# A minibinder against an ArpU family regulator from Peribacillus

The binder covers a patch of helix and adjoining loops on an ArpU family transcriptional regulator from Peribacillus. Leucines and tyrosines lie here among acidic side chains and lysines. All structures and binding outcomes below are computed, not measured.

Target sequence: MKENQPQFTEKEIHKLVIAELRKYKVLKIQLANLKERNRAGMSDLFPIIRERDEKNYLKVNQIERAIEESLDTLERELIEKKYLSTQDPTDLEVYLEMGIKKAKYYAKKKEALNSIATALGMI

Starting binder, 63 residues: VNEAGLPPEDQFYRRLLRNLAAHLEDDGELTPETRAEAARLLASTAPDTVAQMKALLRRFSDD

Predicted structure:
Amino acid sequence: MKENQPQFTEKEIHKLVIAELRKYKVLKIQLANLKERNRAGMSDLFPIIRERDEKNYLKVNQIERAIEESLDTLERELIEKKYLSTQDPTDLEVYLEMGIKKAKYYAKKKEALNSIATALGMI
Amino acid sequence: VNEAGLPPEDQFYRRLLRNLAAHLEDDGELTPETRAEAARLLASTAPDTVAQMKALLRRFSDD
């Protein structure tokens, strides 16, 4: 039972989820590069000013699990195309590419962001 | 226009433009002006065609 939670609008919750998804995209790259350096024995190739690797590893794993296990196929495609691609597309470009109507796209977007927020314990 | 010989980005935006026109027509929102502009761009291979297709798509974007 949830008690004493801050009062957040749905829009504010979605902004937080989107921010975490964008961080997740970058953190995956950072961890992949760290693994490569460790295998090569060059873990100190660049100065380290980031958060601790344990926290980042946990974030990546939990966000990956949320995307893979809490979303239906269409919702996953939406999140990947909109927030995890390198292209930074508009919503219009995404739903036209997916071949779904505007209303369905925004309904799926809302559902996907809510599912991820729930899976991450944010709501 | 032979779209198979065009760069992948150009082919992509032509596909999106056709999808936009179809969606607008289904919703009863495809004006004669937009239909004509889309047709002109789909017939064009001018160097700035991709930029013009992106500009048209952006006019219908909520972003």

Substitutions are always in the binder, and each variant is built on the best design so far, initially the starting binder.

## Helices 1 and 3 over the target's leucines

Consider H23Y+L57Y. H23, in helix 1, rests against target Y95, L96 and K101, and L57, in helix 3, against target L92. The pair badly hurts predicted binding and is dropped. No reliable bound arrangement emerges; the added bulk may crowd the interface, but neither tyrosine can be singled out.

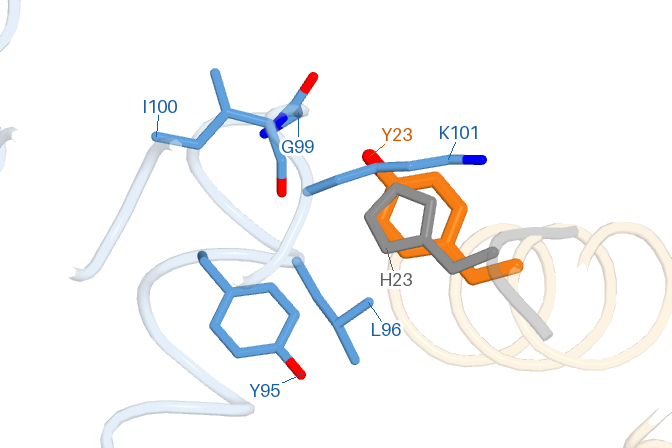
H23Y beside target Y95, L96 and K101, with the old side chain gray, the new one orange and target residues blue. Throughout, dashed lines are the polar contacts of just the one model drawn; some don't hold up in repeat predictions, and the text doesn't count them.

Y13S+H23L changes two helix 1 residues: Y13, which grazes target E93, and H23, against target Y95, L96 and K101. Compared with the start, this binder shows a large loss of predicted affinity and is set aside. Its placement is uncertain, so contacts cannot explain the loss.

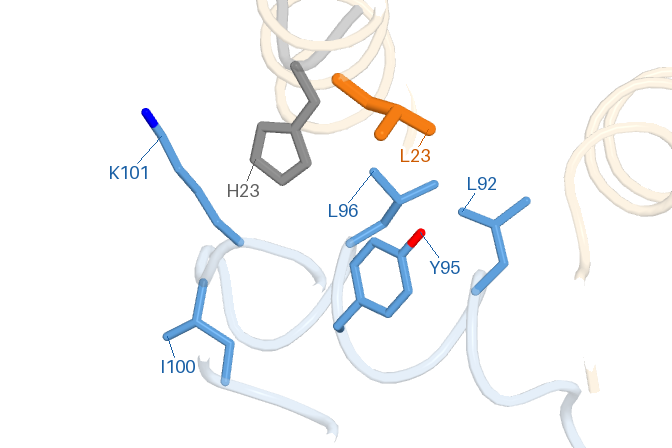
H23L near target L92, Y95, L96 and K101.

In F12Y+N19R, F12 originally lies against target E97, while N19 touches target L96 and hydrogen-bonds to its backbone. Modelled engagement intensifies, making this the best design so far. Y12 only brushes target E93 and E97, but R19 bonds to the backbones of both L96 and E97. Arginine's reach and multiple donors probably suit these carbonyls, although its effect is not isolated.

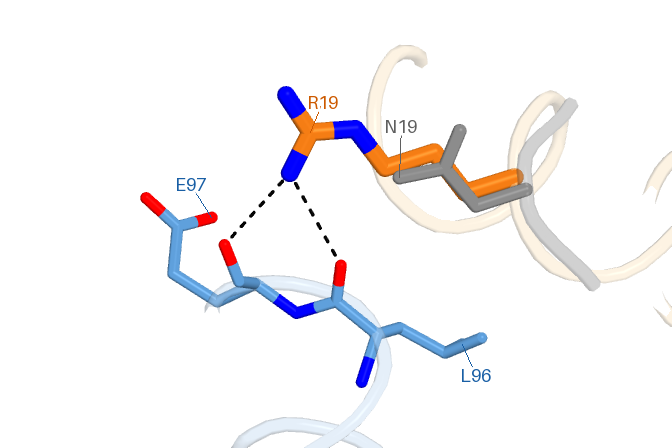
N19R beside target L96 and E97.

L57V+D62E shortens the residue on target L92 and lengthens D62, a C-terminal tail residue that forms a salt bridge with target K102 and a hydrogen bond with Y106. The pair weakens predicted binding and is not kept. V57 hardly reaches the target, and E62 retains only the salt bridge. Binder R58 gains bonds to target D88 and E93, while binder D26 loses target K101, suggesting a shifted fit.

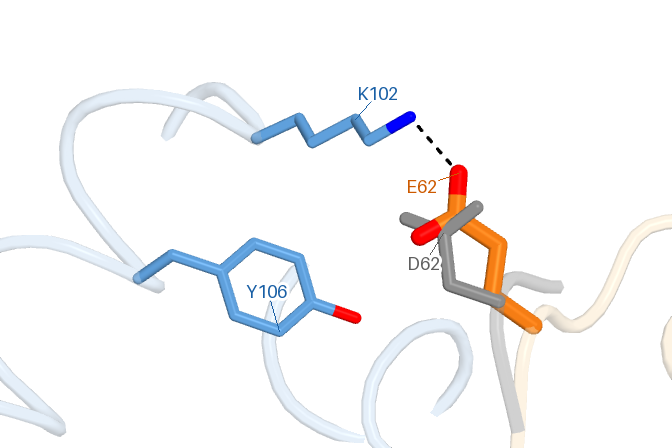
D62E beside target K102 and Y106.

L20V+L57V trims L20, lightly touching target L92 and L96, and L57, seated on L92. This greatly hurts computed binding and is discarded. No dependable complex emerges. Valine is shorter and less helix-friendly than leucine, so both packing and fold may suffer.

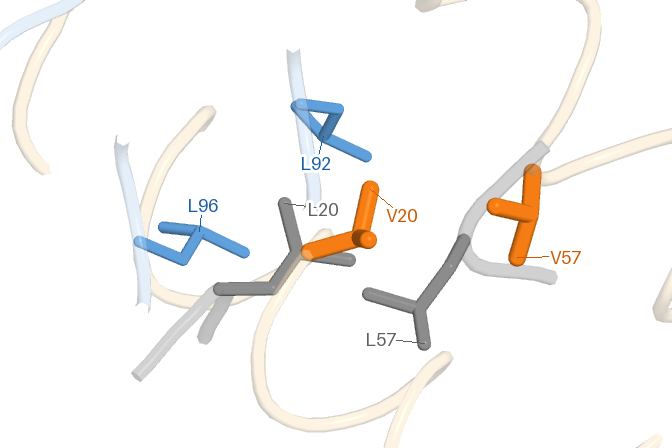
L20V+L57V near target L92 and L96.

## The C-terminal tail and neighbouring helix contacts

H23N+D63E replaces H23, now resting on target L96, and D63, which pairs with target K82, touches T90 and D91, and bonds to the D91 backbone. Against the best design so far, the variant gains predicted affinity and is carried forward. N23 skims target Y95, L96, I100 and K101, while E63 repeats the aspartate's contacts, still near the like charge of D91. These contacts do not readily explain the gain.

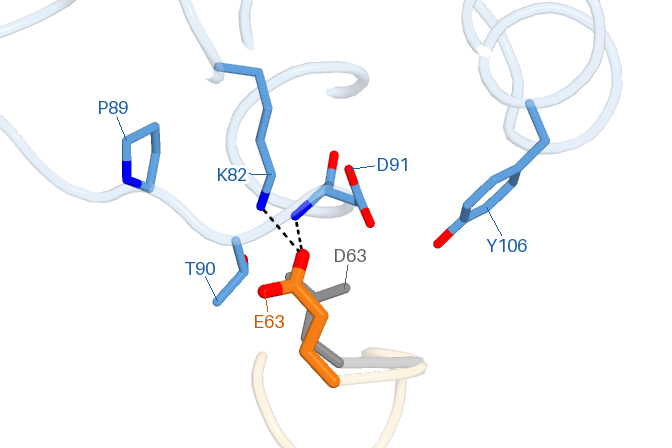
D63E beside target K82, T90 and D91.

L16Y+L57W puts aromatics in place of L16, which lies on target E93, L96 and E97, and L57, on target L92. Predicted engagement wanes sharply, and both leucines stay. The binder cannot be placed reliably, perhaps because these sites lack room for rings.

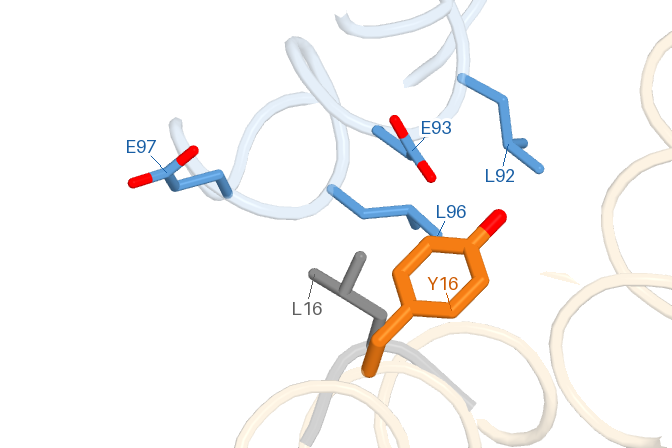
L16Y, laid onto the earlier design's pose, near target L92, E93, L96 and E97.

R19S+L57D exchanges the arginine bonded to the backbone of target L96 and E97, and the leucine on target L92. It greatly weakens modelled binding and is rejected. No convincing pose remains. Serine is probably too short to replace arginine, and burying aspartate against leucine would be costly.

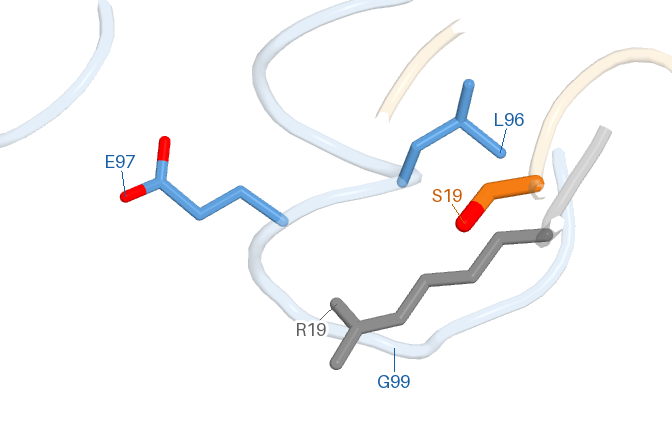
R19S near target L96, E97 and G99.

Take N23E+S61L, at two light contacts: N23 by target Y95, L96, I100 and K101, and S61 by target T90 and L92. It severely hurts predicted binding and is dropped. E23 meets target K101 and L61 meets T90, but binder D26, D62 and E63 lose their bonds to target K101, Y106 and K82, respectively. The new packing apparently cannot repay those losses.

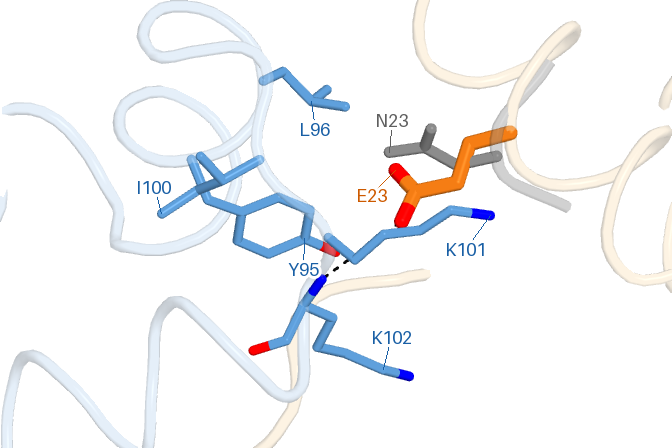
N23E beside target Y95, L96, I100 and K101.

## Helix 1 along the target's helix and loop

Y12F+N23Y alters Y12, now lying against target E97, and N23, loosely facing target Y95, L96, I100 and K101. Predicted affinity rises, and this becomes the best design so far. F12 keeps the E97 contact. Y23 packs against the residues asparagine only skimmed and hydrogen-bonds to the backbone of target G99 and I100, while binder R19 also reaches G99. A ring with a hydroxyl plausibly suits this partly nonpolar site, which casts suspicion on L57Y in the first variant.

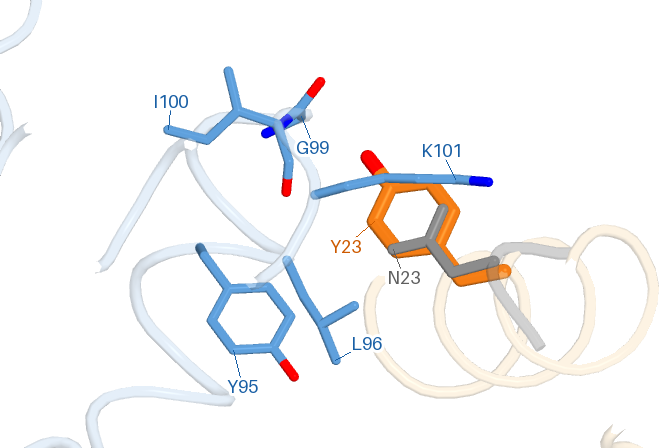
N23Y among target Y95, L96, G99, I100 and K101.

L16F+D62G replaces the leucine on target E93, L96 and E97 and the aspartate paired with target K102. Computed engagement falls steeply, so neither is kept. The bound arrangement is unresolved. A ring at 16 may again be too bulky, and glycine removes a charge and could loosen the tail.

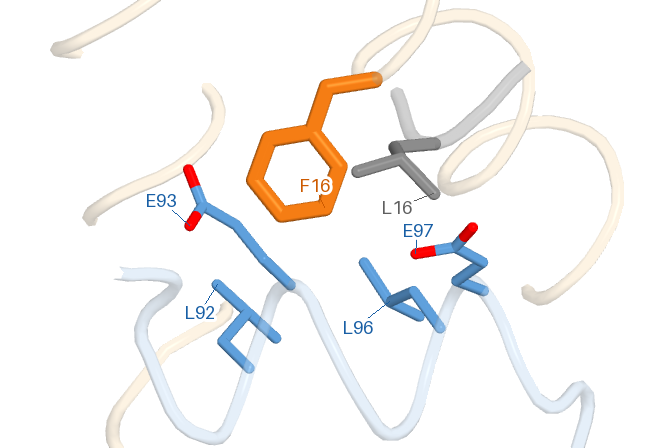
L16F near target L92, E93, L96 and E97.

Y13H+Y23K changes Y13, at the edge of target E93, and Y23, packed on target Y95 and L96 and bonded to the following loop. It weakens predicted binding greatly and is discarded. H13 has no lasting contact, and K23 lies on target L92, Y95 and L96 without the backbone bonds. Binder D26 and D27 lose their salt bridges to target K101, possibly because the new lysine repels it.

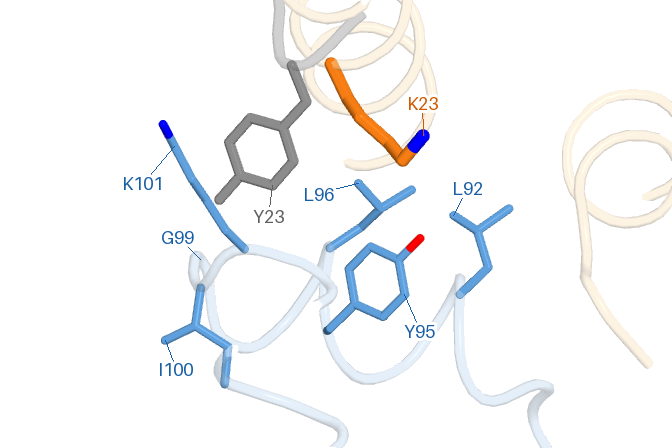
Y23K near target L92, Y95, L96 and K101.

## Salt bridges and the packing between them

Now consider D26E+D62S, where D26 pairs with target K101 and D62 with target K102. Predicted binding hardly changes, and the aspartates are retained. E26 preserves its bridge, while S62 merely grazes target K102 and Y106. The K102 bridge therefore seems dispensable, unless the substitutions offset each other.

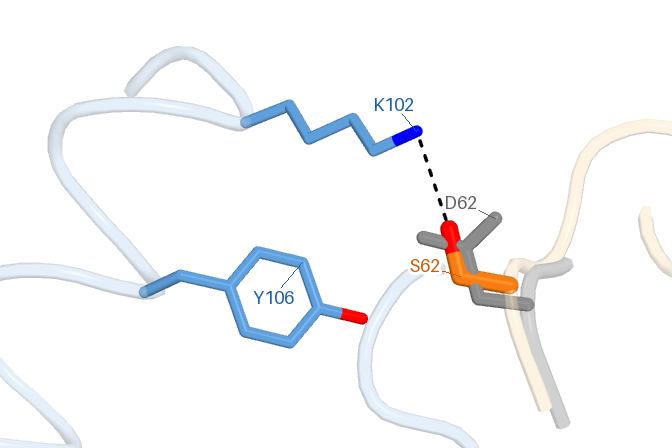
D62S beside target K102 and Y106.

F12L+L57H alters the residues resting on target E97 and L92, respectively. Relative to the best design so far, it shows a large loss of modelled affinity and is dropped. L12 scarcely reaches E97, H57 still meets L92, and binder L16 loses target E93. Thinner packing and a polar ring against leucine may both contribute.

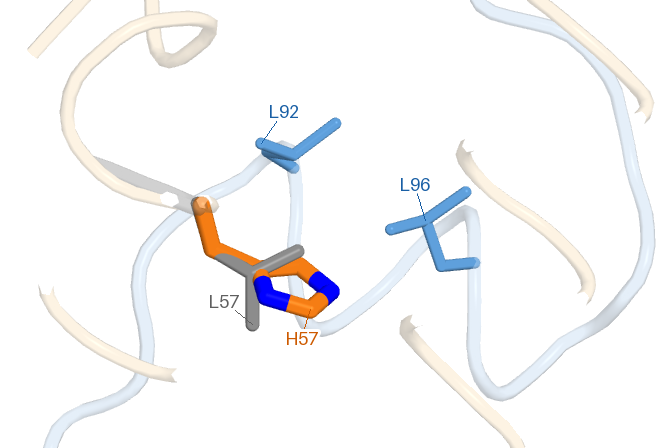
L57H beside target L92 and L96.

R19F+R58N replaces R19, which bonds to the backbone of target L96 and E97 and touches G99, and R58, which brushes target T90. Expected engagement wanes drastically, and both arginines stay. No trustworthy pose is found. Phenylalanine's side chain cannot donate hydrogen bonds, a likely cause, though asparagine could also destabilize helix 3.

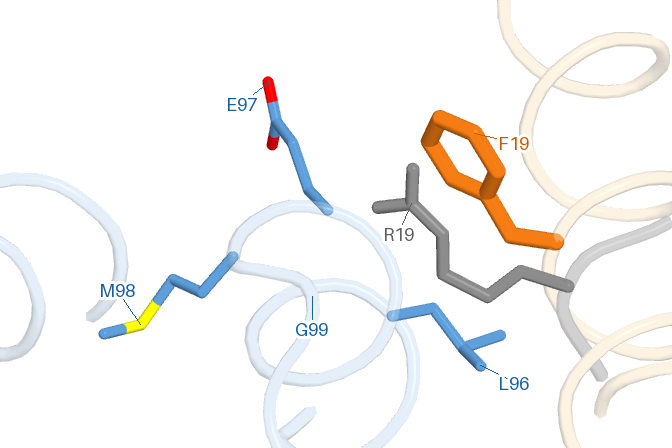
R19F near target L96, E97, M98 and G99.

Y23R+D26A changes the tyrosine bonded to target G99 and I100 and an aspartate paired with target K101. It strongly weakens predicted binding and is set aside. R23 keeps only L96 packing and the I100 backbone bond, A26 makes no stable contact, and binder D27 also loses K101. Adding a positive charge while removing a negative one probably disfavors sitting beside this lysine.

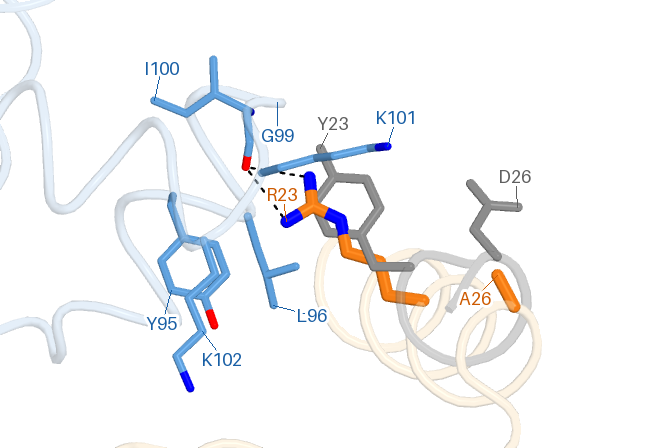
Y23R+D26A near target Y95, L96, G99, I100 and K101.

## The periphery and the backbone contacts

Turn to P7S+L17V. Neither P7, in the N-terminal loop, nor L17, in helix 1, steadily touches the target. Computed binding is about the same, and the pair is not adopted. The new residues also stay clear of the target, which probably explains the tolerance.

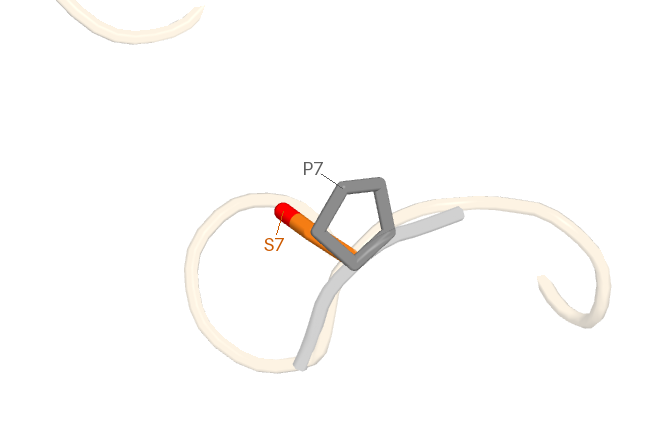
P7S, with no target residue close enough to draw.

R19N+E63D restores two starting residues. R19 bonds to the backbone of target L96 and E97, and E63 to target K82 and the D91 backbone. Compared with the best design so far, the variant loses predicted affinity and is not kept. N19 holds only L96, while D63 touches T90 and remains near the negative D91 without either bond. Reach appears to matter at one or both positions.

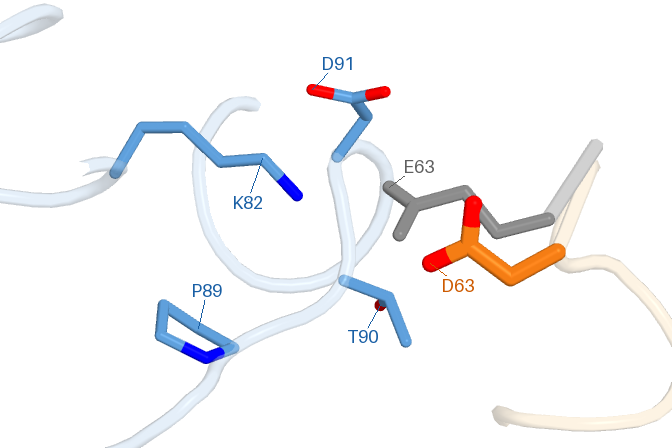
E63D beside target K82, T90 and D91.

## The whole interface

The overall best is the Y12F+N23Y variant, which differs from the start by N19R+H23Y+D63E. It is predicted to bind far better than the start, with moderate confidence in the modelled interface.

Final sequence: VNEAGLPPEDQFYRRLLRRLAAYLEDDGELTPETRAEAARLLASTAPDTVAQMKALLRRFSDE

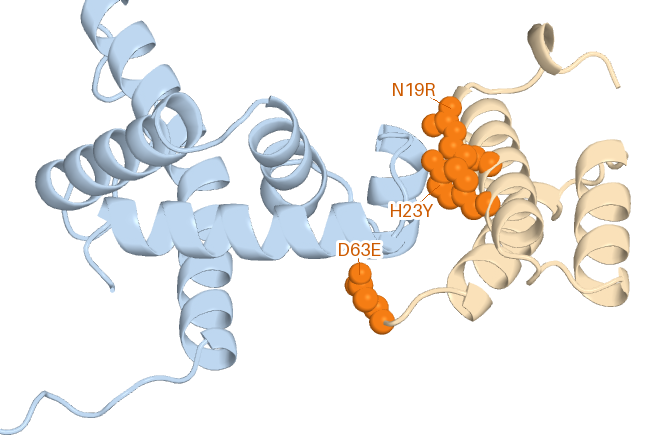
The final complex, with the target pale blue, the binder pale orange and the side chains of N19R+H23Y+D63E as orange spheres.

The predictions favor leucines at binder positions 16, 20 and 57, covering target L92 and L96, and an aromatic ring at 12 beside target E97. Where the target helix turns into a loop, they favor side chains that can both pack and bond to backbone: arginine at 19 and tyrosine at 23. Acids at 26 and 27 complement target K101, and glutamate at 63 reaches target K82. Binder positions 7 and 17 appear tolerant, as does 62 toward serine.

The predictions argue against rings at 16, short or nonpolar residues at 19, charges at 23 and replacing L57, since every variant with such a change fares worse than its parent. All substitutions come in pairs, however, so these single-position preferences remain inferences.